Designing a minibinder against a DUF4142 domain-containing protein

The target was a DUF4142 domain-containing protein from Acetobacteraceae, possibly a single domain of a longer chain. Its binding site was a mostly helical surface that mixed hydrophobic side chains with small polar ones and several lysines and arginines.

Target sequence: MLLPSRRQVLTCSSLVVSLFSLSACLHPGQPPAPPLPDLAKAAPFTAADTSFAAKLNDVELTHIALANLAKTHAARSDIAQLGTTIVKDLTDNHDKLTALATTGTATLAAKPSAKNQKIIDQMQRLHGAAFDRSYARYLASNTKTTSLFIDASNATSTNADLVKVATDLKTKLLGYEAQVK

Starting binder, a helical design of 74 residues: SEARRARRAWDEAMEKLAPQLFDILRQMEQNKGGPPQEQQQQKQRFKELIAQYTRLLDQEPDDFAEEEEARRRQ

Predicted complex (target, then binder):
Amino acid sequence: MLLPSRRQVLTCSSLVVSLFSLSACLHPGQPPAPPLPDLAKAAPFTAADTSFAAKLNDVELTHIALANLAKTHAARSDIAQLGTTIVKDLTDNHDKLTALATTGTATLAAKPSAKNQKIIDQMQRLHGAAFDRSYARYLASNTKTTSLFIDASNATSTNADLVKVATDLKTKLLGYEAQVK
Amino acid sequence: SEARRARRAWDEAMEKLAPQLFDILRQMEQNKGGPPQEQQQQKQRFKELIAQYTRLLDQEPDDFAEEEEARRRQ
Repeated sequence: MLLPSRRQVLTCSSLVVSLFSLSACLHPGQPPAPPLPDLAKAAPFTAADTSFAAKLNDVELTHIALANLAKTHAARSDIAQLGTTIVKDLTDNHDKLTALATTGTATLAAKPSAKNQKIIDQMQRLHGAAFDRSYARYLASNTKTTSLFIDASNATSTNADLVKVATDLKTKLLGYEAQVK
Repeated sequence: SEARRARRAWDEAMEKLAPQLFDILRQMEQNKGGPPQEQQQQKQRFKELIAQYTRLLDQEPDDFAEEEEARRRQ
């Protein structure tokens, strides 16, 4: 009648089903030519990978938060519409980043850094033309610095999947900046 | 104001540093397979520049600090 008993029952049921499911899903004893070795499979994140991913994570969470504000705070309708686009695009890219970090056994922060959260809180108090000016200025400045950070990090990274996620972010940010000019 | 001066100073520092980082990246790419001494010198220069760039990113001014302080006094 103790709380642990319901967890034990669920665990036992899951184990039985999982055992039978696993045996069905693979290359059972058929070693096709190994075209590429296990190198292409997920290696753990290096310390450099973890640092890189953490910076990308903070950039993406911050942009998503600001873009959500743009949807309702912007005076320019194109900025409000861009906010909807950015939330969709960068949430998708952030999901990929999170999946890579999980596979690489790294933990990413769930919230923006304290510095970036302060920016978000300040932007939340702006509406209309003041919001539009501050948002356009942030987007221009952050895109410039983030693009160089990504280029430098990609030049020394050995994680091709992380390089792709970072490059996709850079490309998207450059496109967004061009739209608000 | 002090906030605007800090932003200008940071912008100027970025404008000086970013091209140097871009140039060393280009030089390292061009020197693949080149003399090991030059490659090592370039890698050392890159490490110095990326460390400087990272510190400068952390020092980006808060554009809202002056306005927030004025609001608090009201």

All structures and all shifts in binding described here were computed, and none was checked by experiment. Each trial mutated the best design so far, the incumbent, and was compared with it.

Trial 1 was Asp62→Ser/Asp63→Pro, in the loop after the binder's second helix, where the aspartates formed salt bridges with target Lys118 and Arg137, respectively. The model output was greatly improved binding. Ser62 made no lasting contact, but Pro63 settled against target Ile119, as did binder Phe64. A stiffer loop with more hydrophobic contact may have outweighed the lost salt bridges, though neither mutation was tested alone. Both were carried forward.

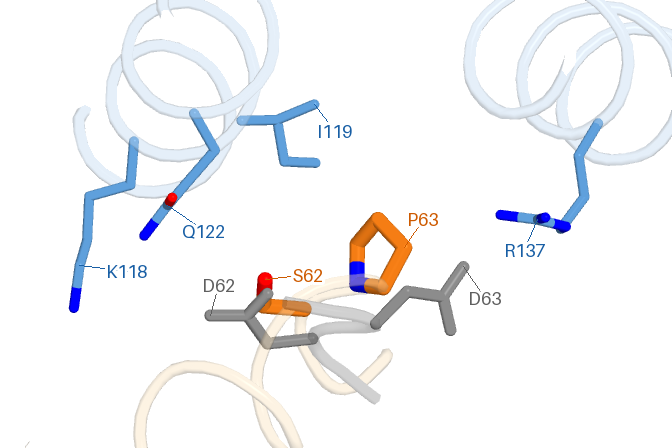
Asp62→Ser/Asp63→Pro, with old side chains in gray, new ones in orange, and target Lys118, Ile119, Gln122 and Arg137 in blue. The close-ups each come from a single predicted structure, whose polar contacts are dashed; only those that persist from model to model count as bonds in the text.

Trial 2 was Phe46→Tyr/Phe64→Gln. Phe46, in the second helix, lay against target Ala152 and Thr156, while Phe64 covered target Ile119, Gln122, Met123 and Leu126. The call was that predicted binding went sharply down, and the incumbent stayed. The variant could not be placed reliably on the target. Taking an aromatic ring off a largely hydrophobic patch was a plausible cause, but the tyrosine may have contributed.

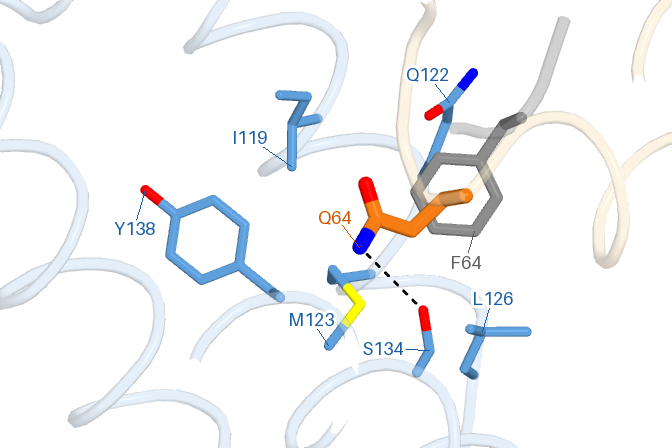
Phe64→Gln, shown with target Ile119, Gln122, Met123 and Leu126.

Trial 3 was Ile50→Leu, at a second-helix position resting on target Ala152. What it did, basically, was boost predicted binding. Leu50 touched the same alanine, and binder Phe46 gained a contact with target Ala155. Losing the beta branch may have suited the helix and eased local packing. The leucine joined the incumbent.

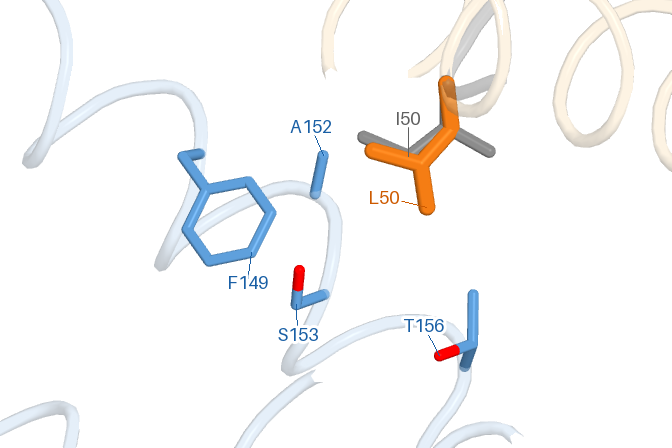
Ile50→Leu beside target Phe149, Ala152, Ser153 and Thr156.

Trial 4 was Glu68→Asp/Arg71→Met, in the third helix. Glu68 only grazed target Lys118 and Gln122, and Arg71 sat near another positive charge, target Arg125. The model returned essentially unaltered binding. Asp68 contacted Gln122 and formed a salt bridge with Arg125, while Met71 lay against Arg125 and target Leu126. Losses elsewhere, including binder Phe64's contact with Leu126, may have offset these gains. The pair was not kept.

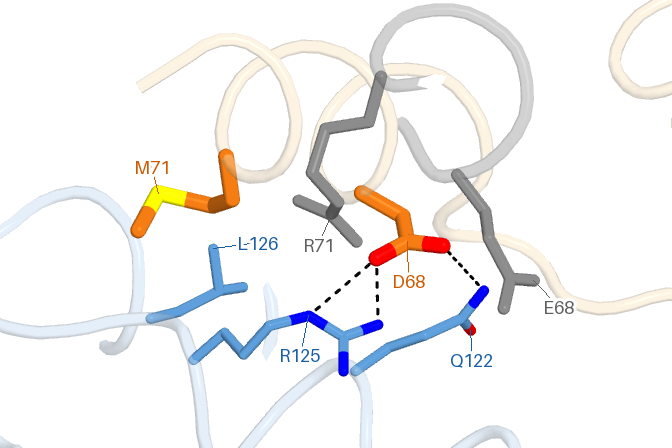
Glu68→Asp/Arg71→Met near target Gln122, Arg125 and Leu126, with the old binder overlaid on the new pose.

Trial 5 was Leu57→Ser/Glu60→Gln. Leu57 rested on target Thr145 and Phe149 and made a backbone hydrogen bond to target Lys115, whereas Glu60 just brushed Lys115 and target Ser141. Predicted binding was far down, so the incumbent stood. No dependable bound arrangement emerged. A small polar serine probably could not replace leucine's packing, although its effect was not separated from the loss of charge at position 60.

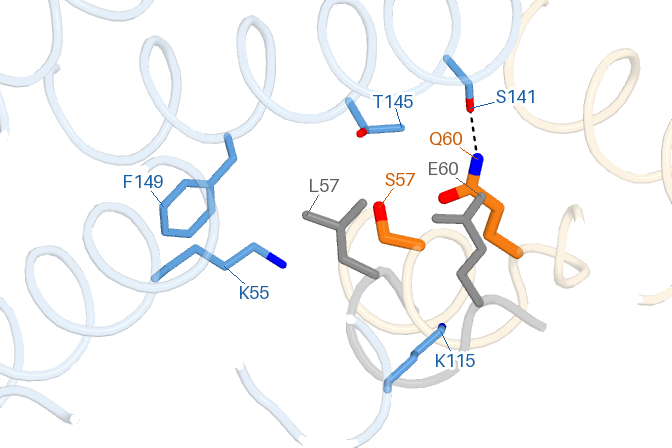
Leu57→Ser/Glu60→Gln with target Lys115, Ser141, Thr145 and Phe149.

Trial 6 was Thr54→Gly, at a second-helix residue in marginal contact with target Phe149. Its effect was to reduce predicted binding greatly, and it was dropped. Gly54 made a backbone hydrogen bond to target Lys55, binder Leu50 reached Phe149, and binder Leu57 lost its hydrogen bond to target Lys115. These shifts hardly explained so large a fall. Glycine's flexibility may have destabilized the helix.

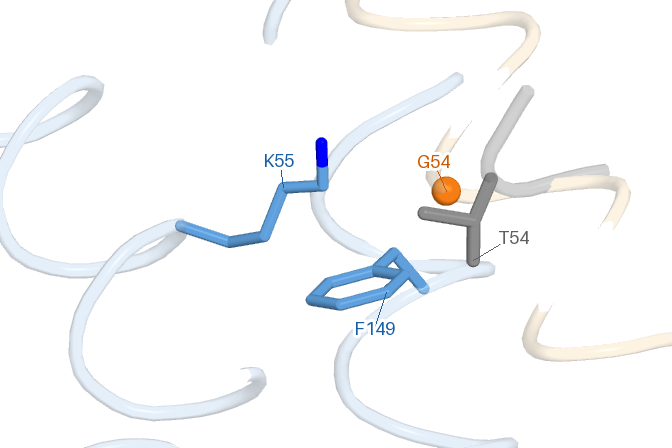
Thr54→Gly next to target Lys55 and Phe149.

Trial 7 was Phe46→Ala, removing a ring that touched target Ala152, Ala155 and Thr156. The model reported improved binding. Ala46 scarcely reached Thr156, but binder Lys43 and Lys47 now leaned on that threonine, and binder Met28 met Ala155. The bulky ring may have kept its neighbors away from this stretch of small target residues. The alanine was carried forward.

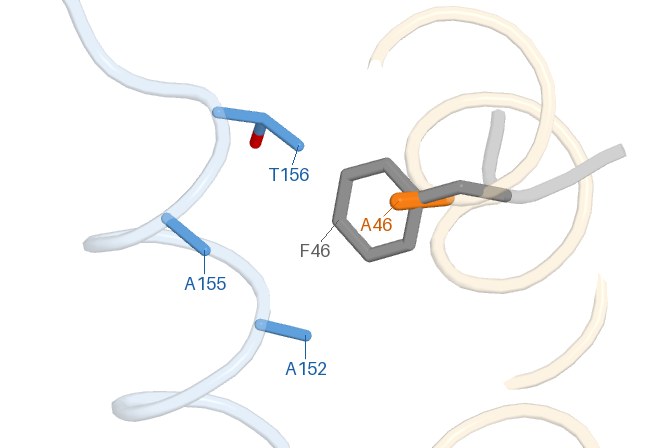
Phe46→Ala opposite target Ala152, Ala155 and Thr156.

Trial 8 was Lys47→Asn, replacing a lysine that lay against target Thr156. Here the call for predicted binding was flat. Asn47 kept the contact and added a hydrogen bond to the threonine, which perhaps only replaced bonds to water. The incumbent retained lysine.

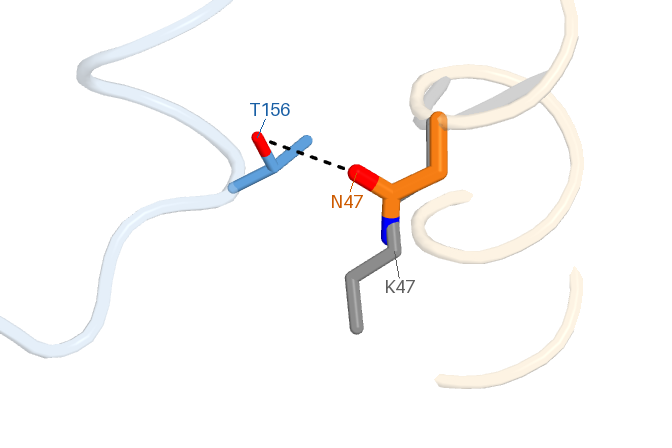
Lys47→Asn alongside target Thr156.

Trial 9 was Tyr53→Gln/Asp58→Leu. Tyr53 nestled against target Leu148 and Phe149 and hydrogen-bonded to the backbone of target Thr145, while Asp58 formed a salt bridge with target Lys55. What the pair did was cut predicted binding severely, and it was discarded. The modelled placement was too uncertain to give new contacts. Losing the aromatic packing, the charge pairing or both could have been responsible.

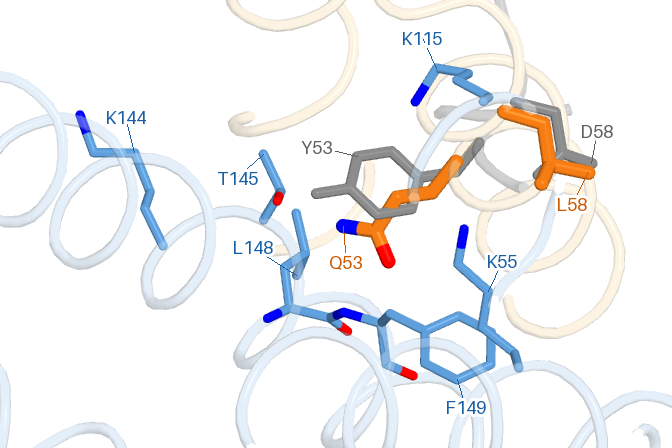
Tyr53→Gln/Asp58→Leu overlaid on the earlier design's pose, with target Lys55, Thr145, Leu148 and Phe149.

Trial 10 was Ala18→Met, where the first helix only skimmed target Leu148. The model output showed binding about unaltered. Met18 reached target Lys144 and Leu148, and binder Glu68 gained a salt bridge with target Lys118. The added contacts may have been too peripheral to matter, and the mutation was not kept.

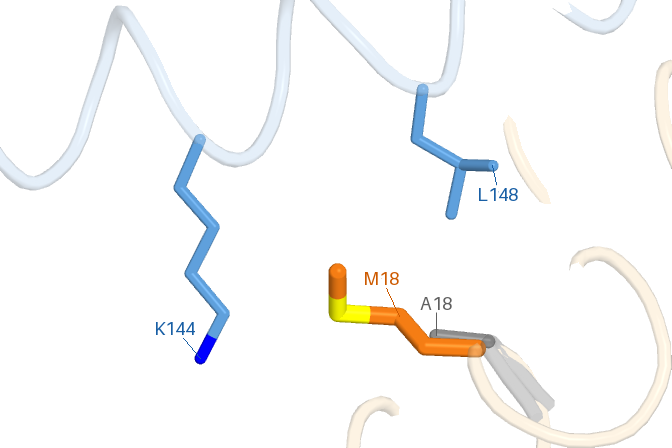
Ala18→Met with target Lys144 and Leu148.

Trial 11 was Leu21→Met, one helical turn along, where leucine sat on target Leu148 and Ala152. Predicted binding came out level. Met21 touched the same residues, suggesting that a hydrophobic side chain of similar size could do the same job. The incumbent was unchanged.

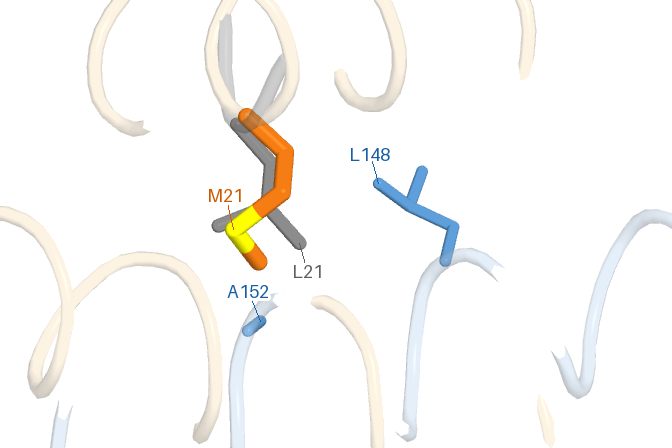
Leu21→Met facing target Leu148 and Ala152.

Trial 12 was Leu57→Phe/Asp58→Glu. In the incumbent, Leu57 contacted target Lys55 and Thr145, and Asp58 paired with that lysine's charge. Together the mutations reduced predicted binding, and neither was kept. Glu58 preserved the salt bridge, while Phe57 lay against target Val59, Thr145 and Thr146, and binder Phe64 lost touch with target Leu126. Either larger side chain might have nudged the binder out of position.

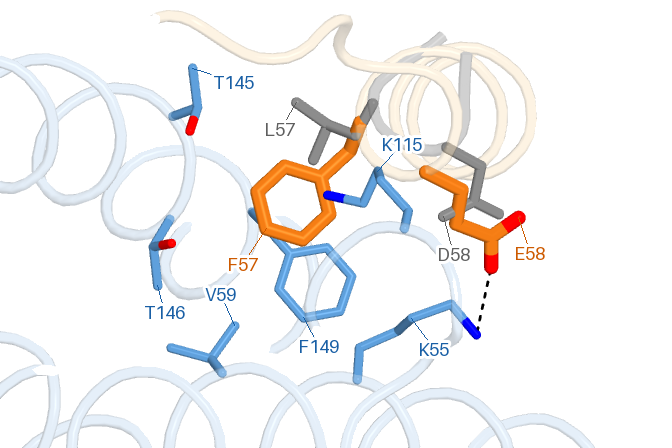
Leu57→Phe/Asp58→Glu among target Lys55, Val59, Thr145 and Thr146.

Trial 13 was Leu21→Lys/Lys47→Ala. Leu21 covered target Leu148 and Ala152, and Lys47 touched target Thr156. The model gave heavily impaired binding, so the incumbent remained. There was no trustworthy complex to inspect. A charge in the hydrophobic contact at position 21 seemed the likelier cause, since methionine had been tolerated there, but the alanine could not be ruled out.

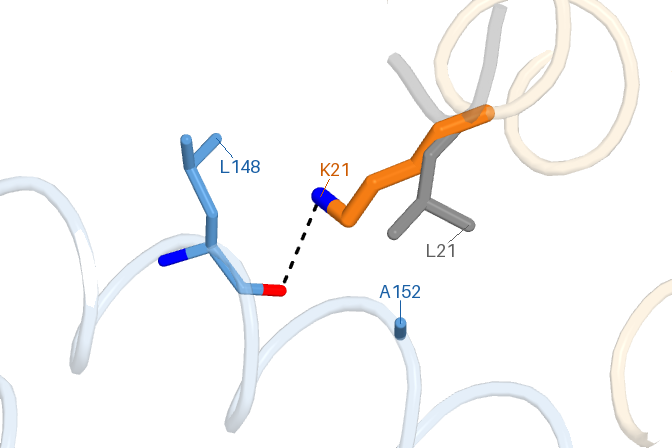
Leu21→Lys beside target Leu148 and Ala152.

Trial 14 was Ala18→Lys, again at the alanine just within reach of target Leu148. The computed call was flat binding. Lys18 lay along Leu148, presumably with its charged tip in solvent. As with methionine, this fitted a tolerant position at the rim of the interface. Alanine stayed.

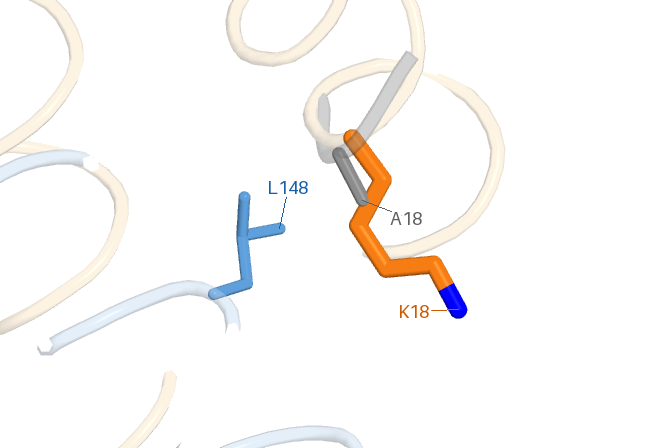
Ala18→Lys next to target Leu148.

Trial 15 was Leu50→Asn, at a leucine that by then contacted target Phe149, Ala152 and Ser153. Basically, it left predicted binding as it was, and it was not adopted. Asn50 still touched Ala152 and formed a hydrogen bond with Ser153, which may have made up for the lost contact with Phe149.

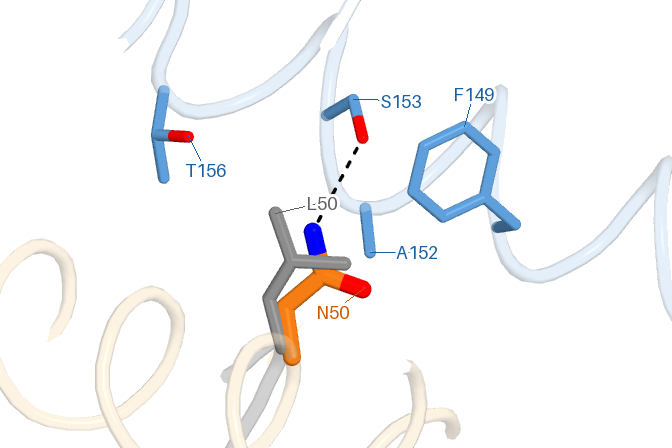
Leu50→Asn with target Phe149, Ala152, Ser153 and Thr156.

The best design overall came from trial 7 and carried Phe46→Ala/Ile50→Leu/Asp62→Ser/Asp63→Pro. Its predicted binding was far better than that of the starting design, and its interface was modelled with confidence.

Final sequence: SEARRARRAWDEAMEKLAPQLFDILRQMEQNKGGPPQEQQQQKQRAKELLAQYTRLLDQEPSPFAEEEEARRRQ

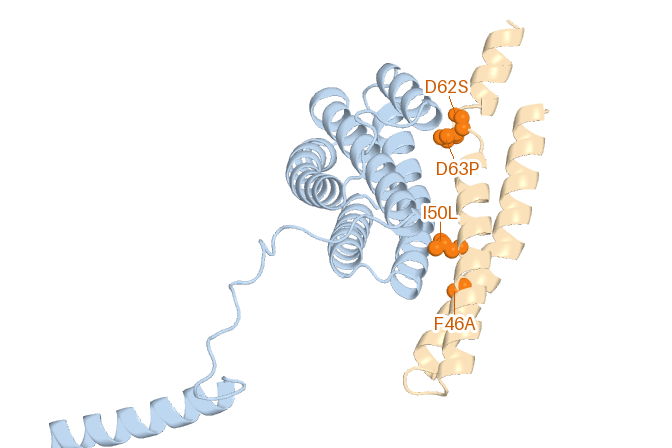
The whole final complex, with the target in pale blue, the binder in pale orange, and side chains that differ from the start as orange spheres.

Taken together, the predictions favored a largely hydrophobic binder face along the target helix from Thr145 to Thr156. On the binder, that meant leucine or methionine at 21, with Leu25, Tyr53 and Leu57 completing the core and Asp58 pairing with target Lys55. Position 46 did better with a small side chain. Position 50 did better with leucine than isoleucine, and asparagine served about as well as leucine. At a second patch, around target Ile119, Met123 and Leu126, the predictions favored a binder loop of Ser62, Pro63 and Phe64.

They disfavored glycine at binder position 54. They also disfavored variants with a charge at 21, glutamine in place of the rings at 53 or 64, or serine or phenylalanine at 57, though each of those came with a second mutation. Extra contacts from binder positions 18, 47, 68 and 71 brought no predicted gain.